# Antibody substitutions at a mixed hydrophobic and charged site on a bacterial ABM domain

The site on this bacterial ABM domain-containing protein posed two chemical problems at once. Its helices offered nonpolar side chains that called for close packing, while the adjoining loops and strands mixed acidic residues with arginines, so a charge suited to one neighbor could repel another. The binder was an antibody Fv.

Target sequence: MSQFTNIAFIRARSGKTEVLGQQLMSLIAPSRHEPGCLAYTIHQGRDEPNEWFIHEVWRSPEDLAAHLERPYVKAFLAQLPALMDGEIDMRAFQLIDLEPA

Starting Fv: VH: EVQLLESGGGLVQPGGSLRLSCAASGFYFIIYTISWVRQAPGKGLEWVSSIFGAEDTTYYADSVKGRFTISRDNSKNTLYLQMNSLRAEDTAVYYCARLSRGSSSRGRVKHVWGQGTTVTVSS VL: QAVLTQPASLSASPGASASLTCTLRSGINVGDYSIYWYQQKPGSPPQYLLRYYSDSDKQQGSGVPSRFSGSKDASANAGILLISGLQSEDEADYYCMIYDDDLRVFGGGTKLTVL

The two are predicted to dock like this:
């Protein structure tokens, strides 16, 4: 119920696919070290390699909001206008699973 | 849902100052570009300023550079426009807007305009 | 040099079609830009209509009738907003916009009158 899934789609500008990927990869370790982070993975499109998404699971929406305020996340966000085409497409999901163990 | 609401407009003398506010709700403010767009009476739309990201990357139209400062308080989900050295030609309705950018957007990203706040610069 | 030029006014009859143009200055090519369109009625803020980059890369605004559509005329270096089956409520000001790098640039607007 409190668990919060977020998927953030990011499209690289022409010629920026690898640089964007490197910047996304740099987020993994510090994100996973945050107490509210339950999962954090980076995905690249198979057919459209300039398409990326972050799959992230947080204990709560407040933990995601706190994550977005972290200095390392702000540094990444400041670089995005030079690296991405368009804007982040962020979508929230609720986990649907079998009954808890 | 996604909403923008401007405030702080009013009557001010030339050379004066005024601070506009724009309250945002329904989205994580820090990850989007938010803009001020103005419209003088009987005239078209003029982009004034934008701010992006947590590092407060800012952009200004030439007509307002050096006089206007855009800023945000992400904890309050609020955008500000500090207007100094106001001139009669700054008289306009000022809109706060989220003007989404994308070559392949599929309808999840919203274009949102506030209702506007009126600034009148007159002796 | 204006980046985007729109005719100041256009008139058309109910039931007809109106073709509103947004011409880019020389030195830039309409094929490289998404053209955003907004409608504004008196006393109201602008409302997003649609974006057109190509037939496979476009977006209709939420609740915008299908009689509004976008296209480009490459030979005129222009974006086009087509409004078919004109109704009296289509009488409004229409603005185009592009991103010029990180700047937002609006056209001067076209006042559409429905006779």
């Amino acid at each position: 119920m409190s668990q919060f899934t977020n998927i953030a789609f990011i499209r690289a500008r022409s010629g920026k696919t690898e640089v964007l990927g490197q910047q996304l990869m740099s987020l993994i370790a510090p994100s996973r070290h945050e107490p509210g982070c339950l999962a954090y993975t980076i995905h690249q499109g198979r057919d459209e390699p300039n398409e990326w998404f972050i799959h992230e699971v947080w204990r709560s929406p407040e933990d995601l909001a706190a994550h977005l305020e972290r200095p390392y996340v702000k540094a990444f966000l400041a670089q995005l206008p030079a690296l991405m085409d368009g804007e982040i497409d962020m979508r929230a999901f609720q986990l649907i699973d079998l009954e808890p163990a | 849902e996604v909403q923008l609401l401007e405030s702080g407009g009013g009557l001010v003398q030339p050379g004066g100052s005024l601070r506009l506010s724009c309250a945002a709700s329904g989205f994580y403010f820090i990850i989007y570009t938010i803009s001020w767009v103005r419209q003088a009476p009987g005239k078209g739309l003029e982009w004034v300023s934008s701010i992006f990201g947590a590092e407060d990357t800012t952009y200004y139209a030439d007509s307002v550079k050096g006089r206007f400062t855009i800023s945000r308080d992400n904890s309050k989900n609020t955008l500000y426009l500090q207007m100094n050295s106001l001139r009669a030609e700054d008289t306009a309705v000022y809109y706060c807007a989220r003007l989404s950018r994308g070559s392949s957007s599929r309808g999840r990203v919203k274009h949102v305009w506030g209702q506007g706040t009126t600034v009148t610069v007159s002796s | 040099q204006a980046v985007l030029t729109q005719p100041a006014s256009l008139s058309a009859s109910p039931g007809a079609s109106a073709s509103l143009t947004c011409t880019l200055r020389s030195g830039i090519n309409v094929g490289d830009y998404s053209i955003y369109w907004y409608q504004q009625k008196p006393g109201s803020p602008p409302q997003y209509l649609l974006r057109y980059y190509s037939d496979s890369d476009k977006q209709q605004g939420s609740g915008v009738p299908s009689r509004f559509s976008g296209s480009k005329d490459a030979s005129a270096n222009a974006g086009i907003l087509l409004i078919s089956g004109l109704q009296s409520e289509d009488e409004a000001d229409y603005y185009c916009m592009i991103y010029d790098d990180d700047l937002r640039v609006f056209g001067g607007g076209t006042k559409l009158t429905v006779l």

All structures and outcomes here were computed, and no affinity was measured. Numbering is sequential along each chain. Binder residues are marked heavy or light, and unmarked residues belong to the target. Each mutant was built on and compared with the working design, the best variant up to that point.

## 1. Heavy positions 32 and 108

Heavy p.Tyr32Arg + p.Arg108His was predicted to outperform the starting Fv and became the working design. Heavy Tyr32 had rested against Glu87, whereas the arginine hydrogen-bonded to the Ile88 backbone. Heavy His108 only grazed Arg91, plausibly relieving repulsion between two arginines. Heavy Thr57 also reached Pro81 and light Asp102 formed a salt bridge with Arg13, while heavy Ser103 lost its hydrogen bond to Asp85.

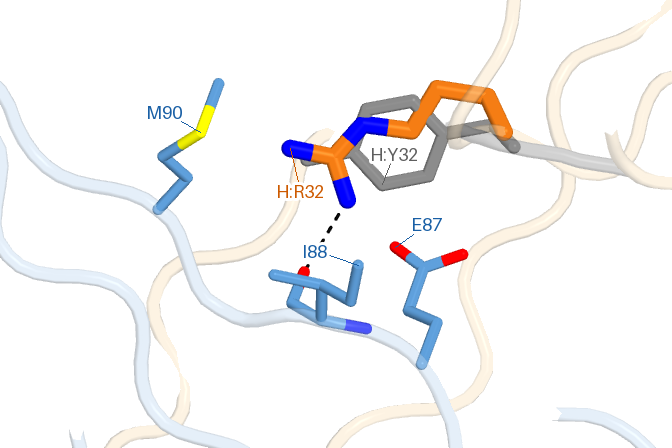
Heavy p.Tyr32Arg, with the old side chain gray, the new one orange, and target Glu87, Ile88 and Met90 blue. Dashes in these pictures mark polar contacts in a single prediction; the text counts only contacts that most of the models share.

## 2. Heavy position 107 and light position 53

Heavy p.Gly107Ser + light p.Tyr53Lys improved predicted binding and was carried forward. Neither original residue had steadily touched the target; heavy Ser107 now brushed Asp89, and light Lys53 stayed unengaged. Polar links from heavy Ser104 to Arg11 and heavy Arg106 to Glu51 disappeared, so the contacts did not explain the gain.

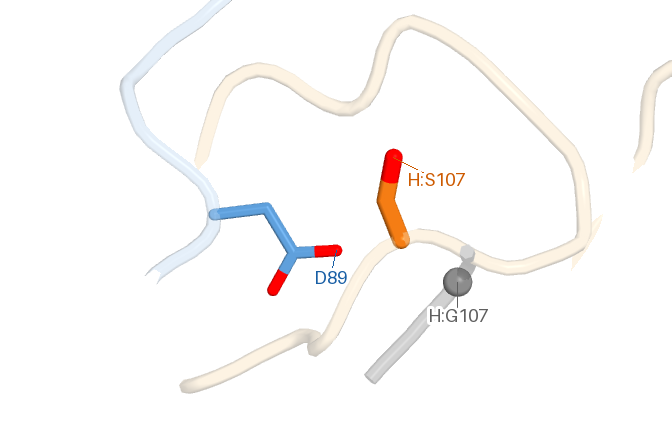
Heavy p.Gly107Ser beside target Asp89.

## 3. Heavy positions 28 and 57

Under heavy p.Tyr28Glu + p.Thr57Met, predicted affinity fell sharply. Heavy Tyr28 had covered Leu64, Ala65, Leu68 and Met90, but glutamate kept only Met90, probably because a carboxylate suited this nonpolar patch poorly. Heavy Met57 met Pro81 as threonine had. Salt bridges gained elsewhere, to Glu87 and Glu51, did not compensate.

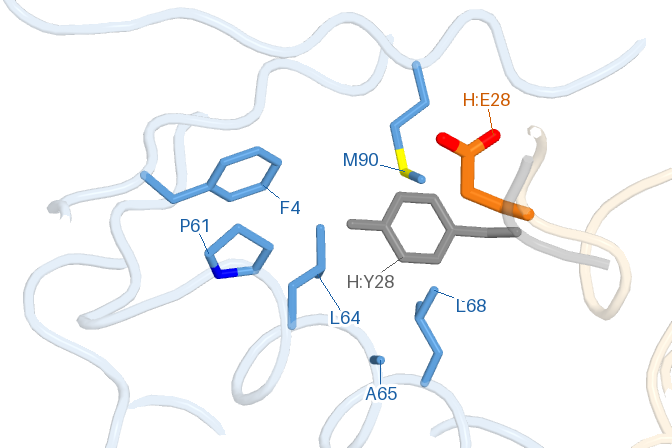
Heavy p.Tyr28Glu with target Leu64, Ala65, Leu68 and Met90.

## 4. Heavy positions 31 and 98

Heavy p.Ile31Tyr + p.Arg98Ala made the modelled hold far looser, and the mutant could not be placed reliably. Heavy Ile31 had nestled among Leu68, Leu77, Ile88 and Met90, where a tyrosine ring may have been too large. Heavy Arg98 had made no steady contact, though it might have supported its loop.

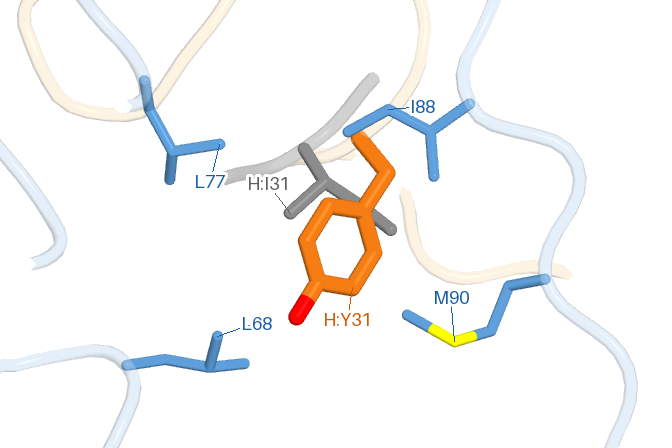
Heavy p.Ile31Tyr with target Leu68, Leu77, Ile88 and Met90.

## 5. Heavy positions 28 and 100

The heavy p.Tyr28Trp + p.Ser100Asn mutant was predicted to engage the target less strongly than the working design. Tryptophan kept the tyrosine's partners and added Phe4, and asparagine met Glu87 more fully than serine had. However, heavy Ile31 left Leu68 and heavy Arg106 lost a backbone hydrogen bond to Arg91, suggesting that the added bulk displaced neighbors.

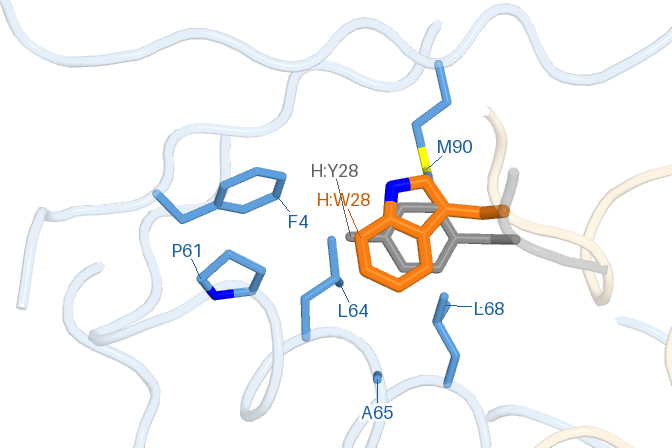
Heavy p.Tyr28Trp with target Phe4, Leu64, Ala65, Leu68 and Met90.

## 6. Heavy positions 52 and 55

Next to the working design, heavy p.Phe52Trp + p.Glu55Gly was predicted to bind better, and both substitutions were kept. Heavy Phe52 had touched Leu80, Pro81 and Met84. Tryptophan lay against Leu77, Leu80 and Pro81 and hydrogen-bonded to the Leu77 backbone, which a phenyl ring cannot do. That bond plausibly helped, although the change at heavy position 55, unengaged before and after, may also have contributed.

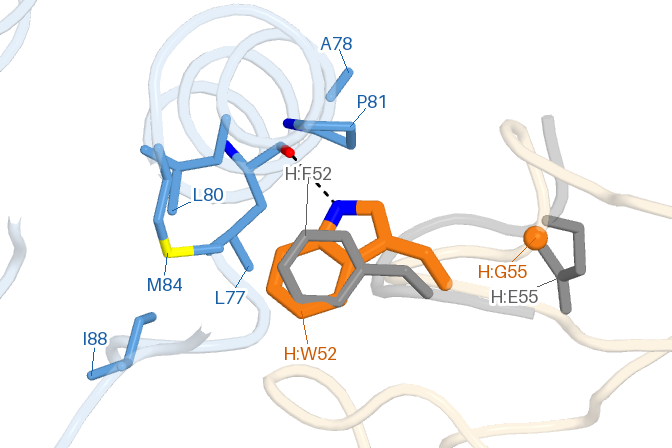
Heavy p.Phe52Trp + p.Glu55Gly with target Leu77, Leu80, Pro81 and Met84.

## 7. Heavy positions 30 and 103

Heavy p.Ile30Met + p.Ser103Tyr was predicted to underperform the working design by a wide margin. Methionine retained the isoleucine's contacts with Leu68 and Leu77 but lost Lys74, while heavy position 103 traded Asp85 for Arg11. Heavy Arg101 lost its backbone hydrogen bond to Glu87, and heavy Val109 left the same residue. Either substitution could have been responsible.

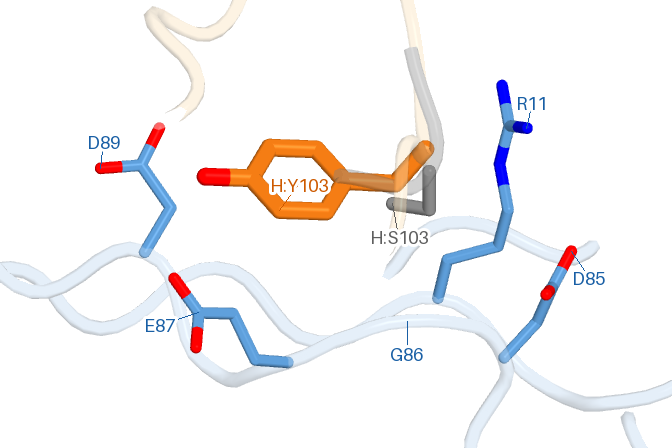
Heavy p.Ser103Tyr with target Arg11, Asp85 and Glu87.

## 8. Heavy positions 31 and 32

Heavy p.Ile31Trp + p.Arg32Tyr severely impaired predicted binding, leaving no dependable bound structure. Tryptophan probably overfilled the nonpolar space occupied by heavy Ile31. Heavy Arg32 had by now added a salt bridge with Glu87 to its Ile88 hydrogen bond, a charge pairing that tyrosine could not supply.

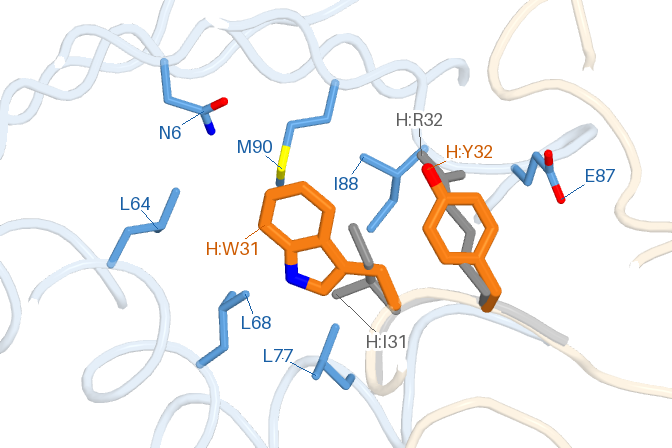
Heavy p.Ile31Trp + p.Arg32Tyr laid onto the earlier design's pose, with target Leu68, Leu77, Glu87 and Ile88.

## 9. Heavy positions 32 and 109

Under heavy p.Arg32Tyr + p.Val109Ile, computed affinity dropped steeply and the binder's placement was uncertain. Both original residues had contacted Glu87, and heavy Val109 also Asp89. Lost charge pairing was a plausible cause, but the starting Fv had accommodated heavy Tyr32, so crowding by isoleucine may have mattered too.

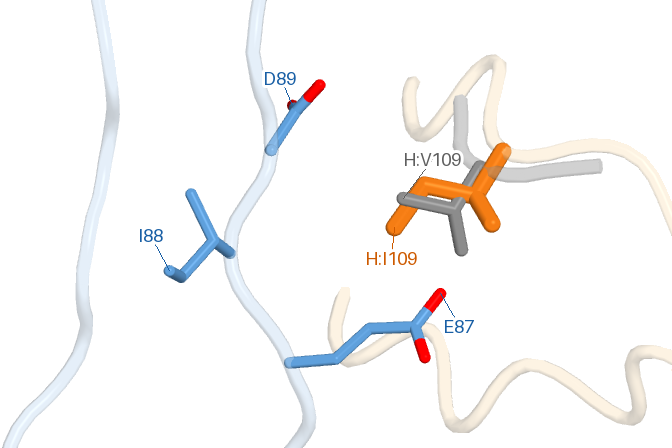
Heavy p.Val109Ile laid onto the earlier design's pose, with target Glu87, Ile88 and Asp89.

## 10. Heavy positions 52 and 56

Heavy p.Trp52Ser + p.Asp56Tyr loosened the predicted hold. Serine gave up the tryptophan's packing and its hydrogen bond to Leu77, merely skimming Pro81. Heavy Tyr56 settled against Ala78, which aspartate had hardly reached, but this apparently could not replace the indole.

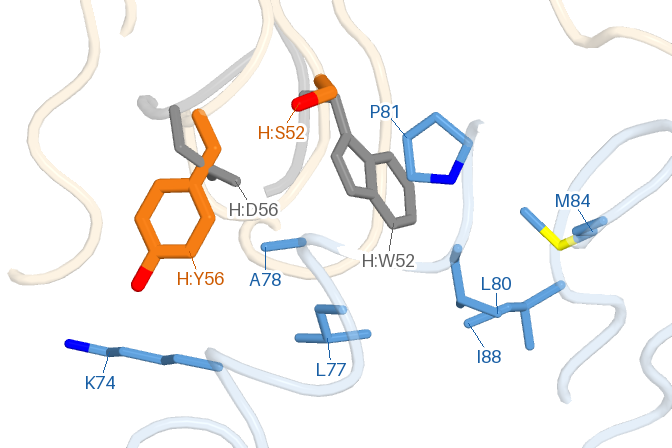
Heavy p.Trp52Ser + p.Asp56Tyr with target Leu77, Ala78, Leu80 and Pro81.

## 11. Heavy positions 103 and 106

The heavy p.Ser103Arg + p.Arg106Asp mutant was predicted to engage the target about as strongly as the working design, which was retained. Heavy Arg106 had bonded to Glu51 and Arg91 while lying near the like-charged Arg11; aspartate made no lasting contact. Heavy position 103 moved from Asp85 to Arg11, and heavy Arg101 lost its backbone bond to Glu87. These polar links appeared dispensable, or were offset in ways the contacts did not show.

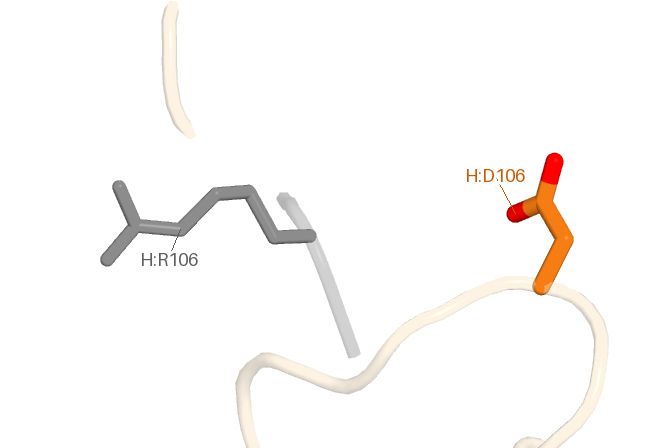
Heavy p.Arg106Asp, with the old binder laid onto the new pose and no target residue close enough to draw.

## 12. Heavy positions 28 and 108

Compared with the working design, heavy p.Tyr28Asp + p.His108Trp was predicted to bind far worse. Aspartate lost Leu64, Ala65 and Leu68 and kept Met90, just as glutamate had, while heavy Trp108 preserved the histidine's contact with Arg91. The recurring loss suggested that this patch disfavored a short, charged partner.

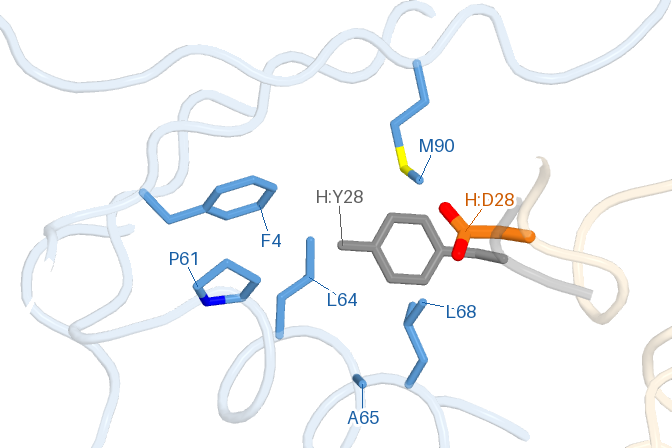
Heavy p.Tyr28Asp with target Leu64, Ala65, Leu68 and Met90.

## 13. Heavy positions 59 and 101

Heavy p.Tyr59Phe + p.Arg101Ile fell short of the working design in predicted binding. Heavy position 59 lost a marginal contact with Pro81. Heavy Arg101, although near the like-charged Arg13, had lain against Gly86 and paired backbones with Glu87; isoleucine did neither. Heavy Val109 also disengaged, suggesting a loop shift that a new salt bridge from light Asp101 to Arg13 could not offset.

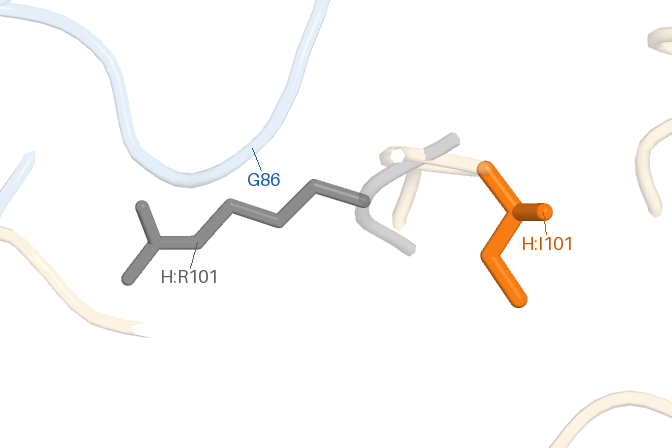
Heavy p.Arg101Ile beside target Gly86.

## 14. Heavy positions 30 and 106

Heavy p.Ile30Met + p.Arg106Glu greatly weakened modelled binding. Methionine kept the isoleucine's partners and added Glu69, while glutamate lost the arginine's bonds to Glu51 and Arg91. An acid at heavy position 106 had been tolerated in mutant 11, and methionine had also featured in mutant 7. Suspicion therefore fell on heavy Met30, although its contacts offered no explanation.

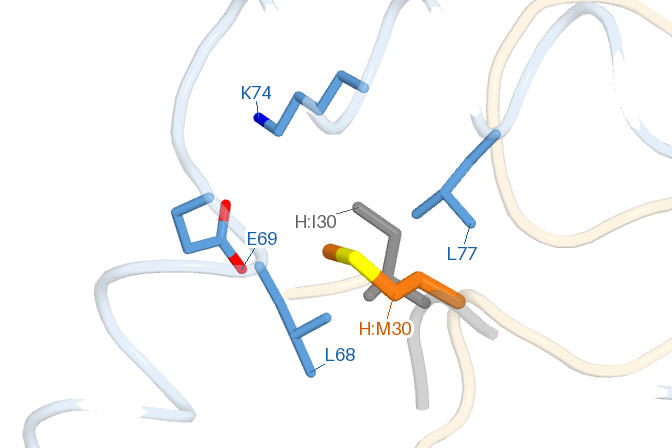
Heavy p.Ile30Met with target Leu68, Glu69, Lys74 and Leu77.

## 15. Heavy positions 31 and 106

Under heavy p.Ile31Tyr + p.Arg106Tyr, expected affinity went down drastically, and no trustworthy complex emerged. Heavy Tyr106 could not reproduce the salt bridge to Glu51. As in mutants 4 and 8, an aromatic ring had replaced heavy Ile31, consistent with limited room among its hydrophobic partners.

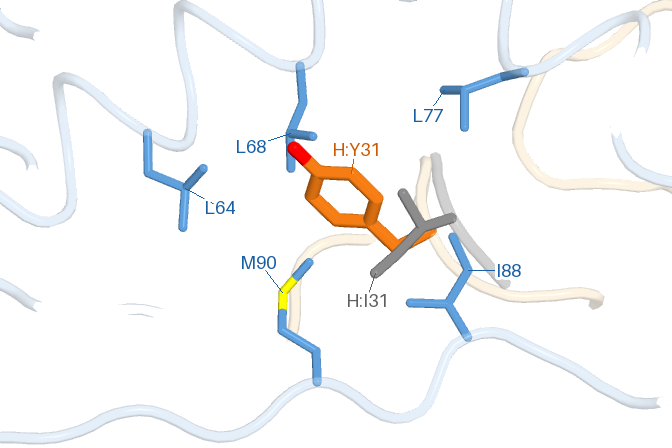
Heavy p.Ile31Tyr laid onto the earlier design's pose, with target Leu68, Leu77, Ile88 and Met90.

## 16. Heavy positions 52 and 101

Heavy p.Trp52Ile + p.Arg101Leu left the computed hold much looser. Isoleucine lost Leu77 and Leu80 and scarcely reached Pro81, suggesting that hydrophobicity alone was insufficient there. Heavy Leu101 touched Gly86 and Glu87 without the arginine's backbone bond. Heavy Thr33 gained hydrogen bonds to Glu87, and Arg13 switched from light Asp102 to light Asp101.

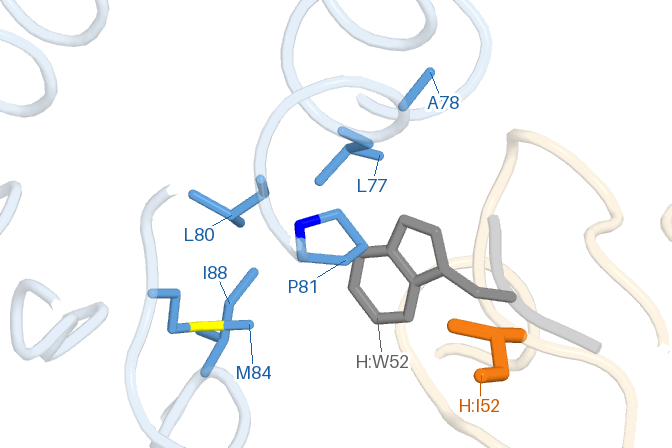
Heavy p.Trp52Ile with target Leu77, Leu80 and Pro81.

## 17. Heavy positions 56 and 100

The heavy p.Asp56Phe + p.Ser100Arg mutant was predicted to engage the target less strongly than the working design. Phenylalanine lost the aspartate's faint contact with Ala78. Heavy Ser100 had hydrogen-bonded to Glu87, which arginine only grazed despite its complementary charge. Heavy Val109 left Glu87 and Asp89, perhaps displaced by the longer side chain.

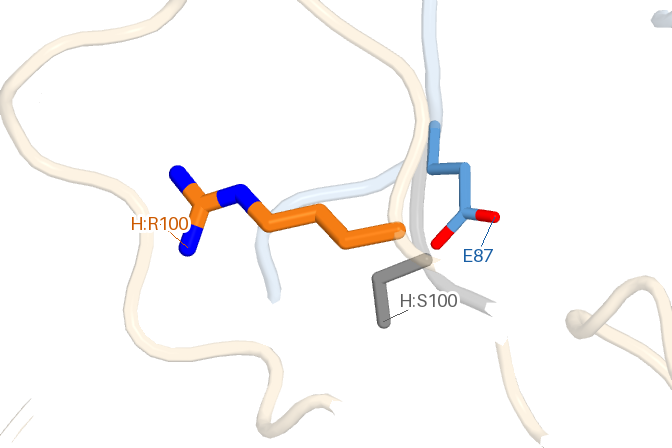
Heavy p.Ser100Arg beside target Glu87.

## What the predictions favored

The best design was mutant 6, predicted to bind far better than the starting Fv through a confidently modelled interface. It carried heavy p.Tyr32Arg + p.Phe52Trp + p.Glu55Gly + p.Gly107Ser + p.Arg108His and light p.Tyr53Lys.

Final Fv: VH: EVQLLESGGGLVQPGGSLRLSCAASGFYFIIRTISWVRQAPGKGLEWVSSIWGAGDTTYYADSVKGRFTISRDNSKNTLYLQMNSLRAEDTAVYYCARLSRGSSSRSHVKHVWGQGTTVTVSS VL: QAVLTQPASLSASPGASASLTCTLRSGINVGDYSIYWYQQKPGSPPQYLLRYKSDSDKQQGSGVPSRFSGSKDASANAGILLISGLQSEDEADYYCMIYDDDLRVFGGGTKLTVL

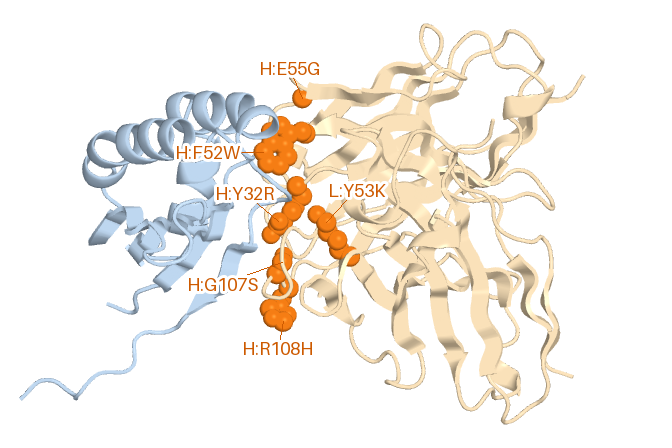
The final complex, with the target pale blue, the binder pale orange and side chains that differ from the start as orange spheres.

Because substitutions came in pairs, preferences at single positions remained inferences. On the nonpolar surface, the predictions favored heavy Tyr28 across Leu64, Ala65, Leu68 and Met90, and compact, branched isoleucines at heavy positions 30 and 31. At heavy position 52 they favored tryptophan, which combined a broad ring with a hydrogen bond to the Leu77 backbone.

Around Glu87, they favored a salt bridge from heavy Arg32, a small hydrogen-bonding heavy Ser100, and retention of heavy Arg101 and heavy Val109. Heavy His108 faced Arg91 without an arginine's full charge, and light Asp102 paired with Arg13.

The substitutions to avoid, by these predictions, were acids or tryptophan at heavy position 28, methionine at heavy 30, aromatics at heavy 31 and 32, small or aliphatic residues at heavy 52, larger residues at heavy 100 and aliphatic ones at heavy 101.